The target is a TPM domain-containing protein from an unclassified Novosphingobium, possibly just one domain of it. Its binding site runs along a β-strand and takes in the helices and loops on either side.

Target sequence: MKFRGFAGLLLGASLLMTLGCKGDADATGAPFAASTEQPSGAPLTLQGRVNDAAGALTSDAEERLTRLSEALERTTGHQLVVVTTPSLGEKTISDYTRELGNRWGIGRKGVNDGIIVLVAPRERGARIEIGKGMTEQLPDTVCSEIMEQEMVPHFRRGDYDGGLEAGVSALIARLH

Starting minibinder, 63 residues: MSYEDLTREERKERYRKIVEREKESAKRAEKEGSKWSHGPPLQVLFDPIPLEILKEVLEEFRR

The two are predicted to dock like this:
């Protein structure tokens, strides 16, 4: 505890009673007040390669998806993230997904090779957002086919694990 | 009202609104110089939508 050794400057009284310090816990709105449920419209924070804010995925699926994303980045440099969101709020799924990708900095600067796979269970929508650097490797028709053939059948029965794993695997197969 | 209770025209209008909002989103993204592609189909609804209604809306969108 050597760091508080010179708290023996005897400022303790004023600093300890300080100065709203006792109120700081509530007045500061603790940094993790962001963990308080702000369901609709609240910006998601980047947690990793898989961001299951909707609580739609098992932990096993999160781990498998994470491994797939890691392997893709190792072999190609491309950054792929998976997102489930509890709500789009008033945004289109495109605006929502693009905003996340910009805020989180997904993809390499100047390369624009980010890939975001997003599901919004409440709105029953899904989107694959790709950076402009990916359009030759992942044409819109390919992304549409993957979503319609590999992902949507799973999502319709509430199987987000299966749909996201199938969709991400299919995307990766196209990138090799 | 459940999806099955909607008339054909109500289903088409629902989907048209989604497509129009996405079109506006794409215009803003292009104006802002977005690094993201906004070509279709970048959203898939997993509610049932009759295929003929979807085709009609997409053709209107491309005119």
């Amino acid at each position: 505890m050597k760091f508080r050794g010179f708290a023996g400057l005897l400022l303790g009284a004023s600093l300890l009673m300080t100065l709203g310090c006792k109120g700081d816990a509530d007045a500061t709105g603790a940094p993790f007040a962001a963990s308080t449920e702000q369901p609709s419209g609240a910006p998601l924070t980047l947690q990793g390669r898989v961001n299951d804010a909707a609580g739609a995925l098992t932990s096993d699926a999160e781990e498998r998806l994470t491994r797939l994303s890691e392997a893709l980045e190792r072999t190609t440099g491309h950054q792929l993230v998976v997102v489930t969101t509890p709500s789009l709020g008033e945004k289109t799924i495109s605006d929502y997904t693009r905003e996340l990708g910009n805020r989180w900095g997904i993809g390499r600067k100047g390369v624009n090779d980010g890939i975001i796979v997003l599901v919004a269970p409440r709105e029953r929508g899904a989107r694959i957002e790709i950076g402009k650097g990916m359009t030759e490797q992942l044409p819109d028709t390919v992304c549409s086919e993957i979503m319609e053939q590999e992902m949507v059948p799973h999502f319709r029965r509430g199987d987000y694990d299966g749909g996201l794993e199938a969709g991400v695997s299919a995307l990766i197969a196209r990138l090799h | 009202m459940s999806y099955e209770d909607l008339t054909r025209e109500e289903r088409k209008e629902r989907y048209r609104k989604i497509v129009e909002r996405e079109k506006e989103s794409a215009k803003r993204a292009e104006k802002e110089g977005s690094k993201w592609s906004h070509g279709p189909p970048l959203q898939v609804l997993f509610d049932p939508i009759p295929l003929e209604i979807l085709k009609e809306v997409l053709e209107e969108f491309r005119r």

All structures and binding effects described here come from modelling, and none has been checked by experiment.

The binder's first helix lies against target T92, S94, D95 and R98. A loop and short strand then follow the target from K132 back to R124, forming backbone hydrogen bonds along the way. Each mutant is made from and compared with the reference, the best design so far, beginning with the starting sequence.

The first mutant is R21→N + E32→Q + L45→V. Binder R21 rests on target T92 and hydrogen-bonds to the E90 backbone, while binder E32 has no lasting contact and L45 only grazes the target. Predicted affinity is essentially unchanged, and the starting design stays. The shorter N21 loses the hydrogen bond, which suggests that this bond is dispensable.

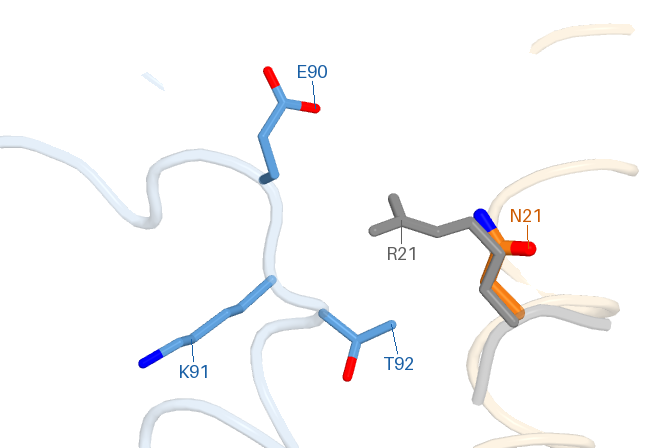
R21→N near target E90, K91 and T92, with the old side chain gray, the new one orange and target residues blue. These views use one predicted model apiece and draw its polar contacts as dashes; the text goes by what most predictions agree on, which may be fewer bonds.

S34→Q + W36→H + H38→Y alters the binder's loop. W36 sits among target R98, G101, I106, G114, I116 and E129 to G131 and hydrogen-bonds to N102, while the binder's S34 backbone and H38 bond to target K132 and R98, respectively. The modelled interaction gets much weaker. The mutant cannot be placed reliably on the target. Loss of the broad indole ring is the likeliest cause, though the other mutations may contribute.

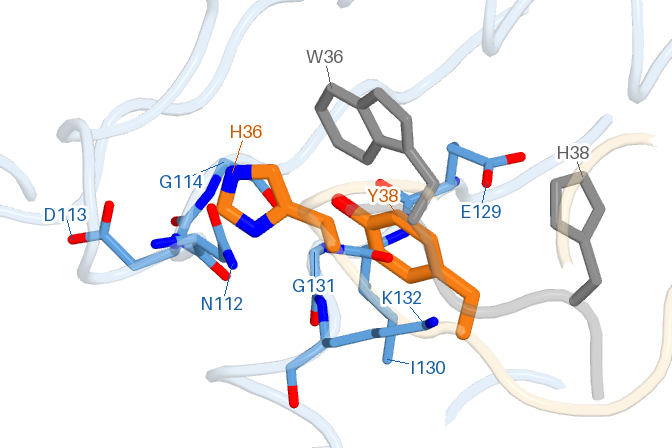
W36→H and H38→Y, overlaid on the reference pose, near target G114 and E129 to K132.

F46→W enlarges a ring that lies among target V119, R124, G125, V152, F155 and Y160. This mutant is predicted to bind about as tightly as the reference and is not kept. Tryptophan retains most of the packing and the backbone bond to target R124, so the pocket seems to accept a larger aromatic without rewarding it.

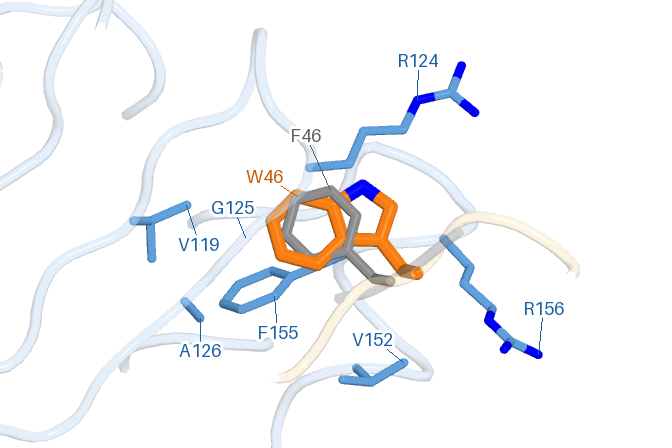
F46→W among target V119, R124, V152 and F155.

In H38→A + G39→S + Q43→M, the original histidine bonds to target R98, the glycine brushes target D140, and the glutamine lies on target I93. Predicted affinity increases, and this becomes the reference. Binder S39 now hydrogen-bonds to target D140, and methionine offers target I93 a nonpolar partner. Target R98 loses the histidine but gains a bond from binder S25. Any of these changes could underlie the gain.

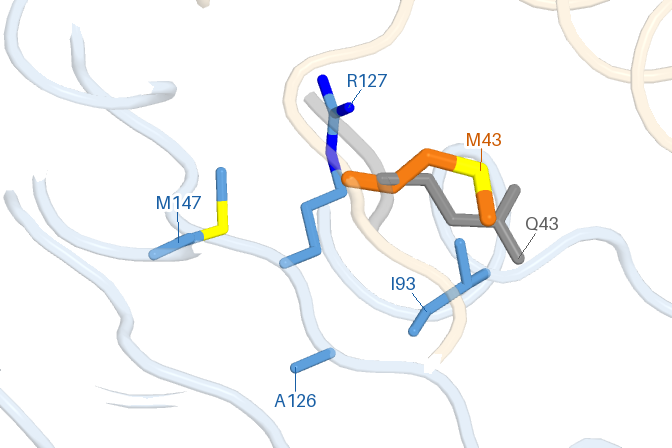
Q43→M with target I93, A126, R127 and M147.

K27→E reverses a charge on the first helix, at a position with no stable target contact. The modelled interaction holds roughly level, and the reference stands. Glutamate finds no partner either, which probably explains the indifference.

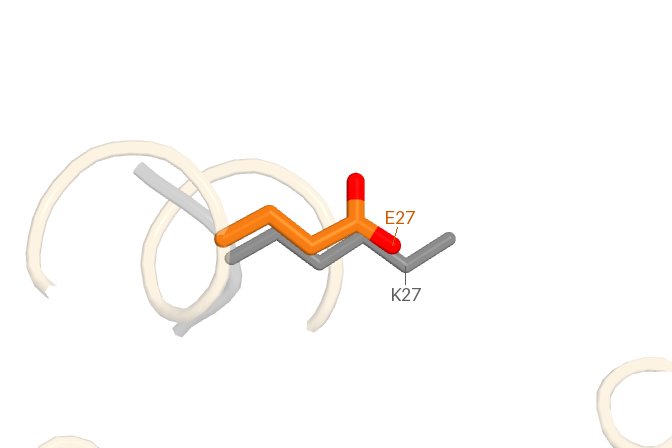
K27→E, with no target residue near enough to show.

Y15→I + P41→E + F61→L replaces two aromatics outside the interface and a loop proline that skims target R127. The mutant is predicted to bind more tightly, and all three mutations carry forward. The backbone of binder E41 now hydrogen-bonds to target S144. Removing proline may let the loop adjust to make that bond, although indirect effects from the two helix mutations cannot be excluded.

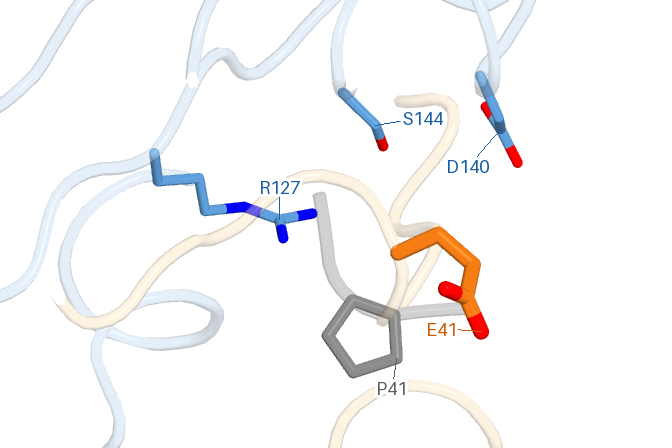
P41→E beside target R127, D140 and S144.

F46→K puts a charged chain in place of the ring lying against target V119, V152, F155 and Y160. Predicted affinity decreases. Lysine keeps the backbone bond to target R124 and hydrogen-bonds to Y160, but no longer packs against V119, G125 or V152. An amine near target R124 and R156 is probably a poor exchange for that nonpolar surface.

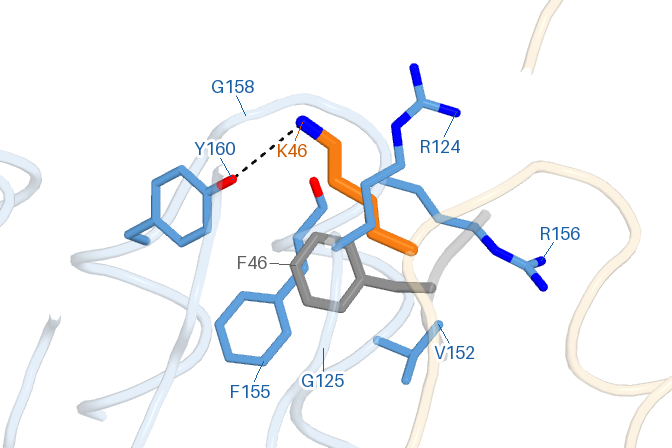
F46→K among target R124, F155, R156 and Y160.

Next comes E22→A + L42→Y + F46→Y. Binder E22 hydrogen-bonds to target S94 and the I93 backbone. Binder L42 rests on target D140 and C143 and pairs with the I128 backbone, while F46 occupies its pocket. The modelled interaction becomes far weaker. Positions 22 and 42 lose those bonds, Y46 packs less extensively, and binder E41 releases target S144. The extended segment appears to be unseated, but no single mutation can be blamed.

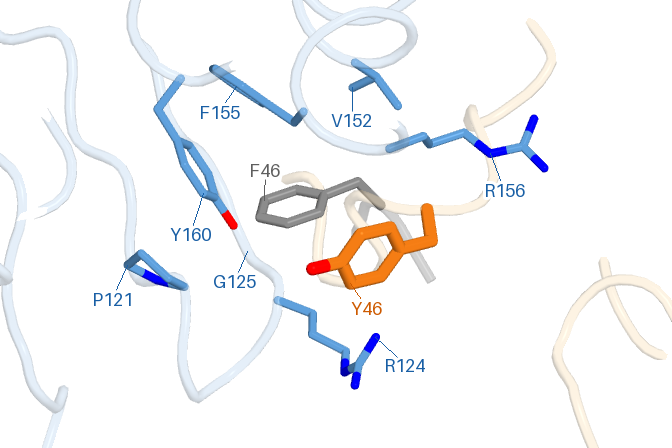
F46→Y with target P121, R124, F155 and Y160.

W36→N + S39→E + L45→D replaces the enclosed tryptophan, the serine bonded to target D140 and R127, and a leucine at the rim. Together they are predicted to impair binding severely, and no dependable bound arrangement emerges. Asparagine is too small to reproduce the indole's packing, and glutamate may be repelled by target D140, though neither explanation is tested alone.

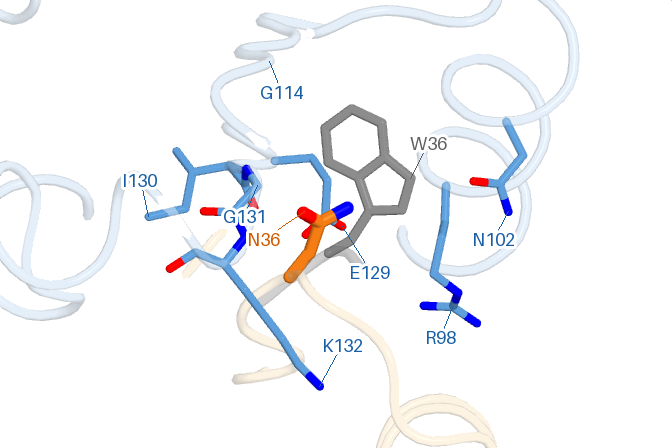
W36→N, overlaid on the reference pose, near target R98, N102, G114 and I130.

In S34→D + L45→A + F46→Y, the serine's backbone initially bonds to target K132, the leucine grazes target E123 to G125, and the phenylalanine fills the pocket by target F155. Predicted affinity decreases sharply. Binder D34 loses the K132 bond, yet Y46 preserves the packing and hydrogen-bonds to target Y160, though its backbone bond to R156 goes. A loosened loop or the cost of burying a hydroxyl might matter, but the contacts do not clearly explain so large a drop.

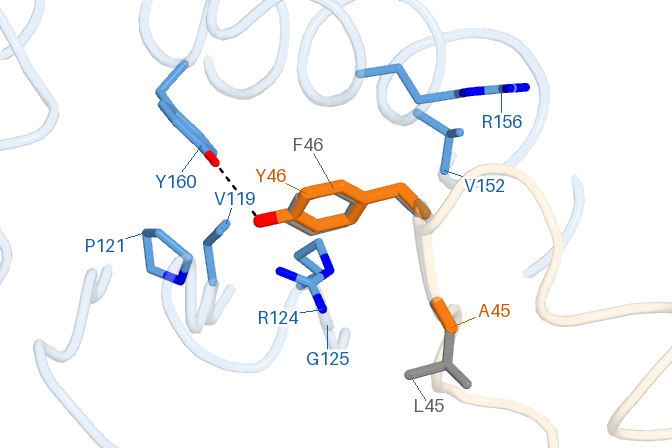
F46→Y and L45→A near target V119, R124, V152 and Y160.

S37→N + S39→L + F46→S changes the serine paired with the target's I130 backbone, the serine bonded to target D140, and the pocket ring. This mutant is predicted to bind much more weakly. Backbone bonds survive at all three positions, but L39 loses the bond to target D140 and S46 keeps little packing beyond target F155. Backbone pairing seems insufficient without suitable side chains.

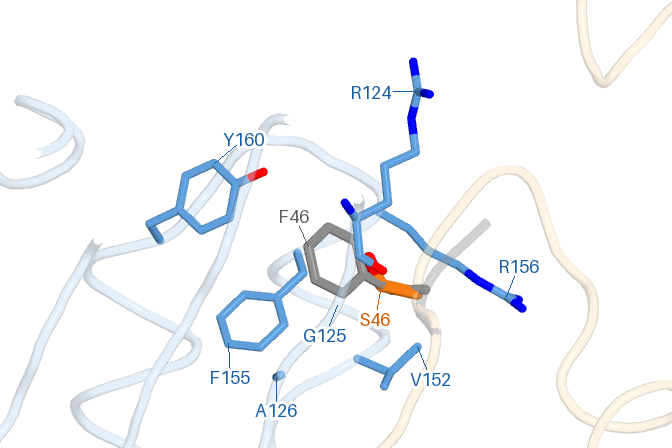
F46→S among target R124, V152, F155 and Y160.

R16→K + A29→R + L42→K involves an arginine with no regular contact, an alanine against target R98, and the leucine on target D140 and C143. The modelled interaction gets much weaker. Although binder K42 forms a salt bridge with target D140, R29 brings positive charge close to target R98 and R127, and binder S25 loses its bond to R98. Repulsion, perhaps with partial burial of the lysine, plausibly outweighs the new contacts.

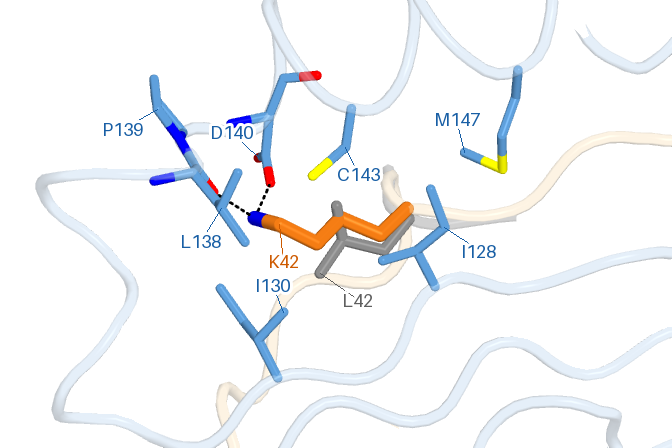
L42→K beside target I130, L138, D140 and C143.

With E22→Q + L42→F + D47→S, the outgoing residues respectively bond to target S94, lie on target C143 and D140, and form a salt bridge with target R124. A large decrease in predicted affinity follows. The binder's placement is too uncertain to read new contacts. As with the earlier tyrosine, a ring may fit poorly at position 42, but both mutants also alter E22.

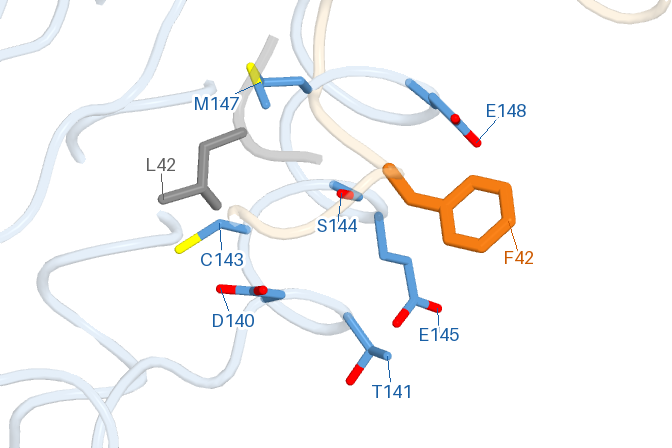
L42→F, overlaid on the reference pose, near target D140, C143, S144 and M147.

D47→E lengthens the acid paired with target R124. Predicted binding scarcely changes, so aspartate stays. Glutamate still leans on the arginine but loses the salt bridge, suggesting that this charge pair adds little.

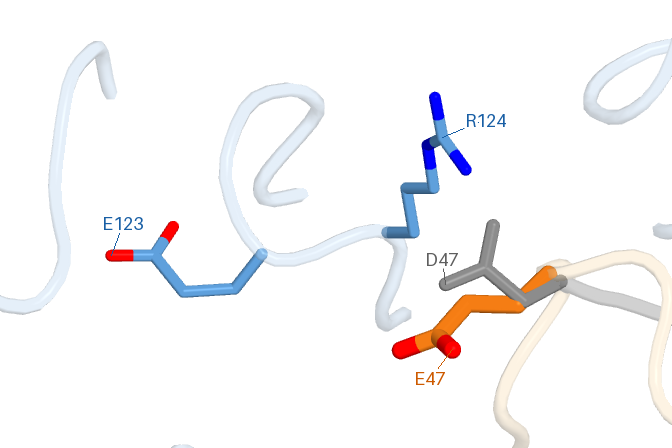
D47→E next to target E123 and R124.

A29→R + E41→F + F46→W replaces the alanine on target R98, the glutamate whose backbone bonds to target S144, and the pocket phenylalanine. The combination is predicted to impair binding greatly. Binder R29 again approaches target R98 and R127, and the bonds from binder S25 to target R98 and from position 41 to target S144 disappear. Since W46 packs well and is tolerated alone in the starting design, suspicion falls on the other two mutations.

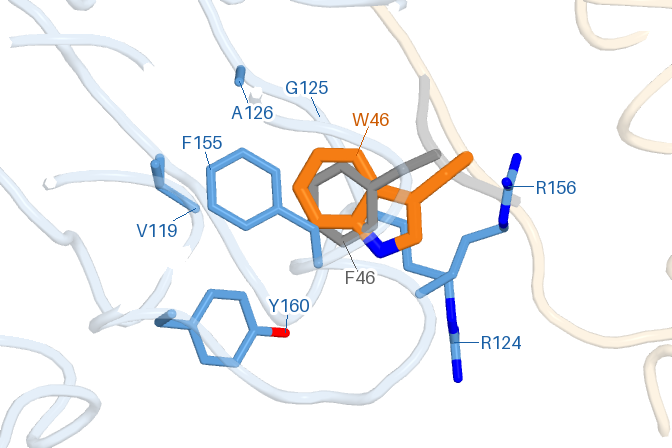
F46→W among target V119, A126, F155, R156 and Y160.

P50→N changes a residue early in the binder's second helix that has no persistent target contact. Predicted affinity increases substantially, making this the reference. Asparagine makes no steady contact either, but elsewhere binder K35 bonds to the target's I106 backbone, binder E41 settles on target D140, and binder P48 meets target R156, while F46 loses its packing on target V152. Removing proline may let the binder seat itself better, though the contacts offer only indirect support.

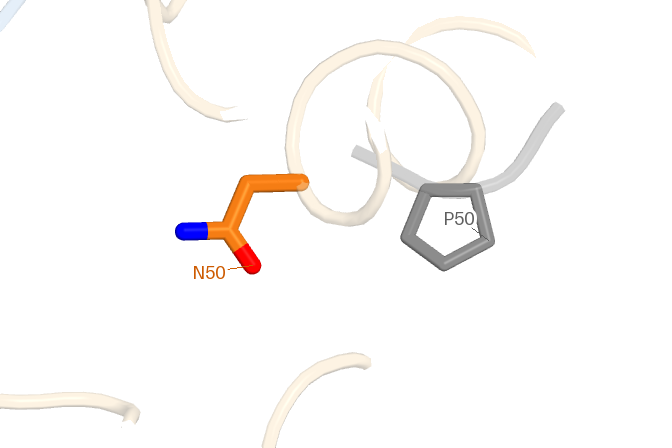
P50→N, with the earlier binder overlaid on the new pose and no target residue near enough to show.

A29→P replaces the first-helix alanine resting on target R98. The mutant is predicted to bind far more weakly and is set aside. Proline loses that contact and, lacking an amide hydrogen, probably distorts the helix leading into the W36 loop.

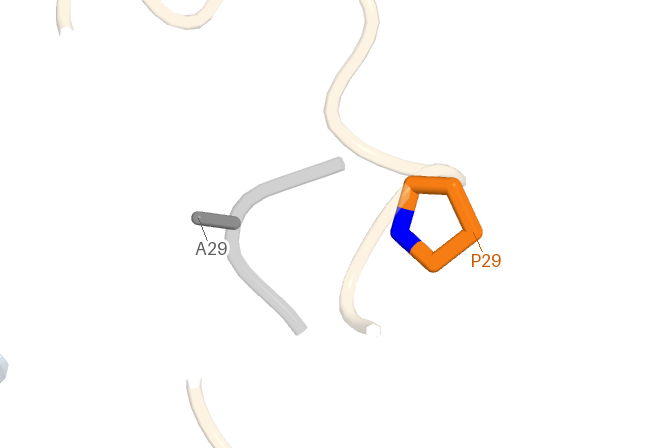
A29→P, with the earlier binder overlaid on the new pose and no target residue within drawing range.

The best design overall carries Y15→I + H38→A + G39→S + P41→E + Q43→M + P50→N + F61→L. It is predicted to bind much more tightly than the start, and its interface is modelled with confidence.

Final sequence: MSYEDLTREERKERIRKIVEREKESAKRAEKEGSKWSASPELMVLFDPINLEILKEVLEELRR

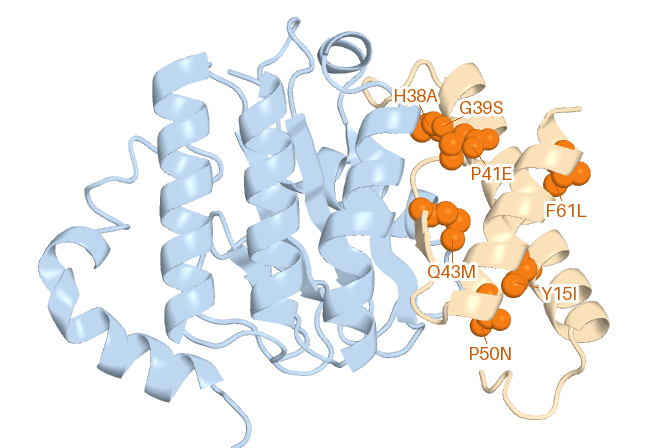
The final complex, with the target pale blue, the binder pale orange and side chains that differ from the start as orange spheres.

The predictions favor a binder that follows the target's R124 to K132 stretch with backbone hydrogen bonds and has an aromatic anchor at each end. Binder W36 fills the hollow by target I106 and I116, and binder F46 lies against target F155 and Y160. Tryptophan can serve at 46, whereas lysine lowers predicted affinity. Tyrosine or serine there, and smaller polar residues at 36, appear only in unfavorable combinations.

Between the anchors, the favored pattern is serine at 39 for target D140, leucine at 42 for target C143, and nonpolar residues at 43 and 44 for target I93 and M147. On the first helix, it is E22 and S25 as hydrogen-bonding partners, with a small, helix-compatible alanine at 29. Much of this rests on contacts and grouped mutations.

The models argue against proline at 29 and, less directly, against arginine there or an aromatic or lysine at 42. Binder positions 21, 27, 32, 45 and 47 show some latitude. Asparagine is strongly favored over proline at 50, and replacing proline at 41 accompanies another predicted gain, so residues that shape the backbone deserve attention even when they hardly touch the target.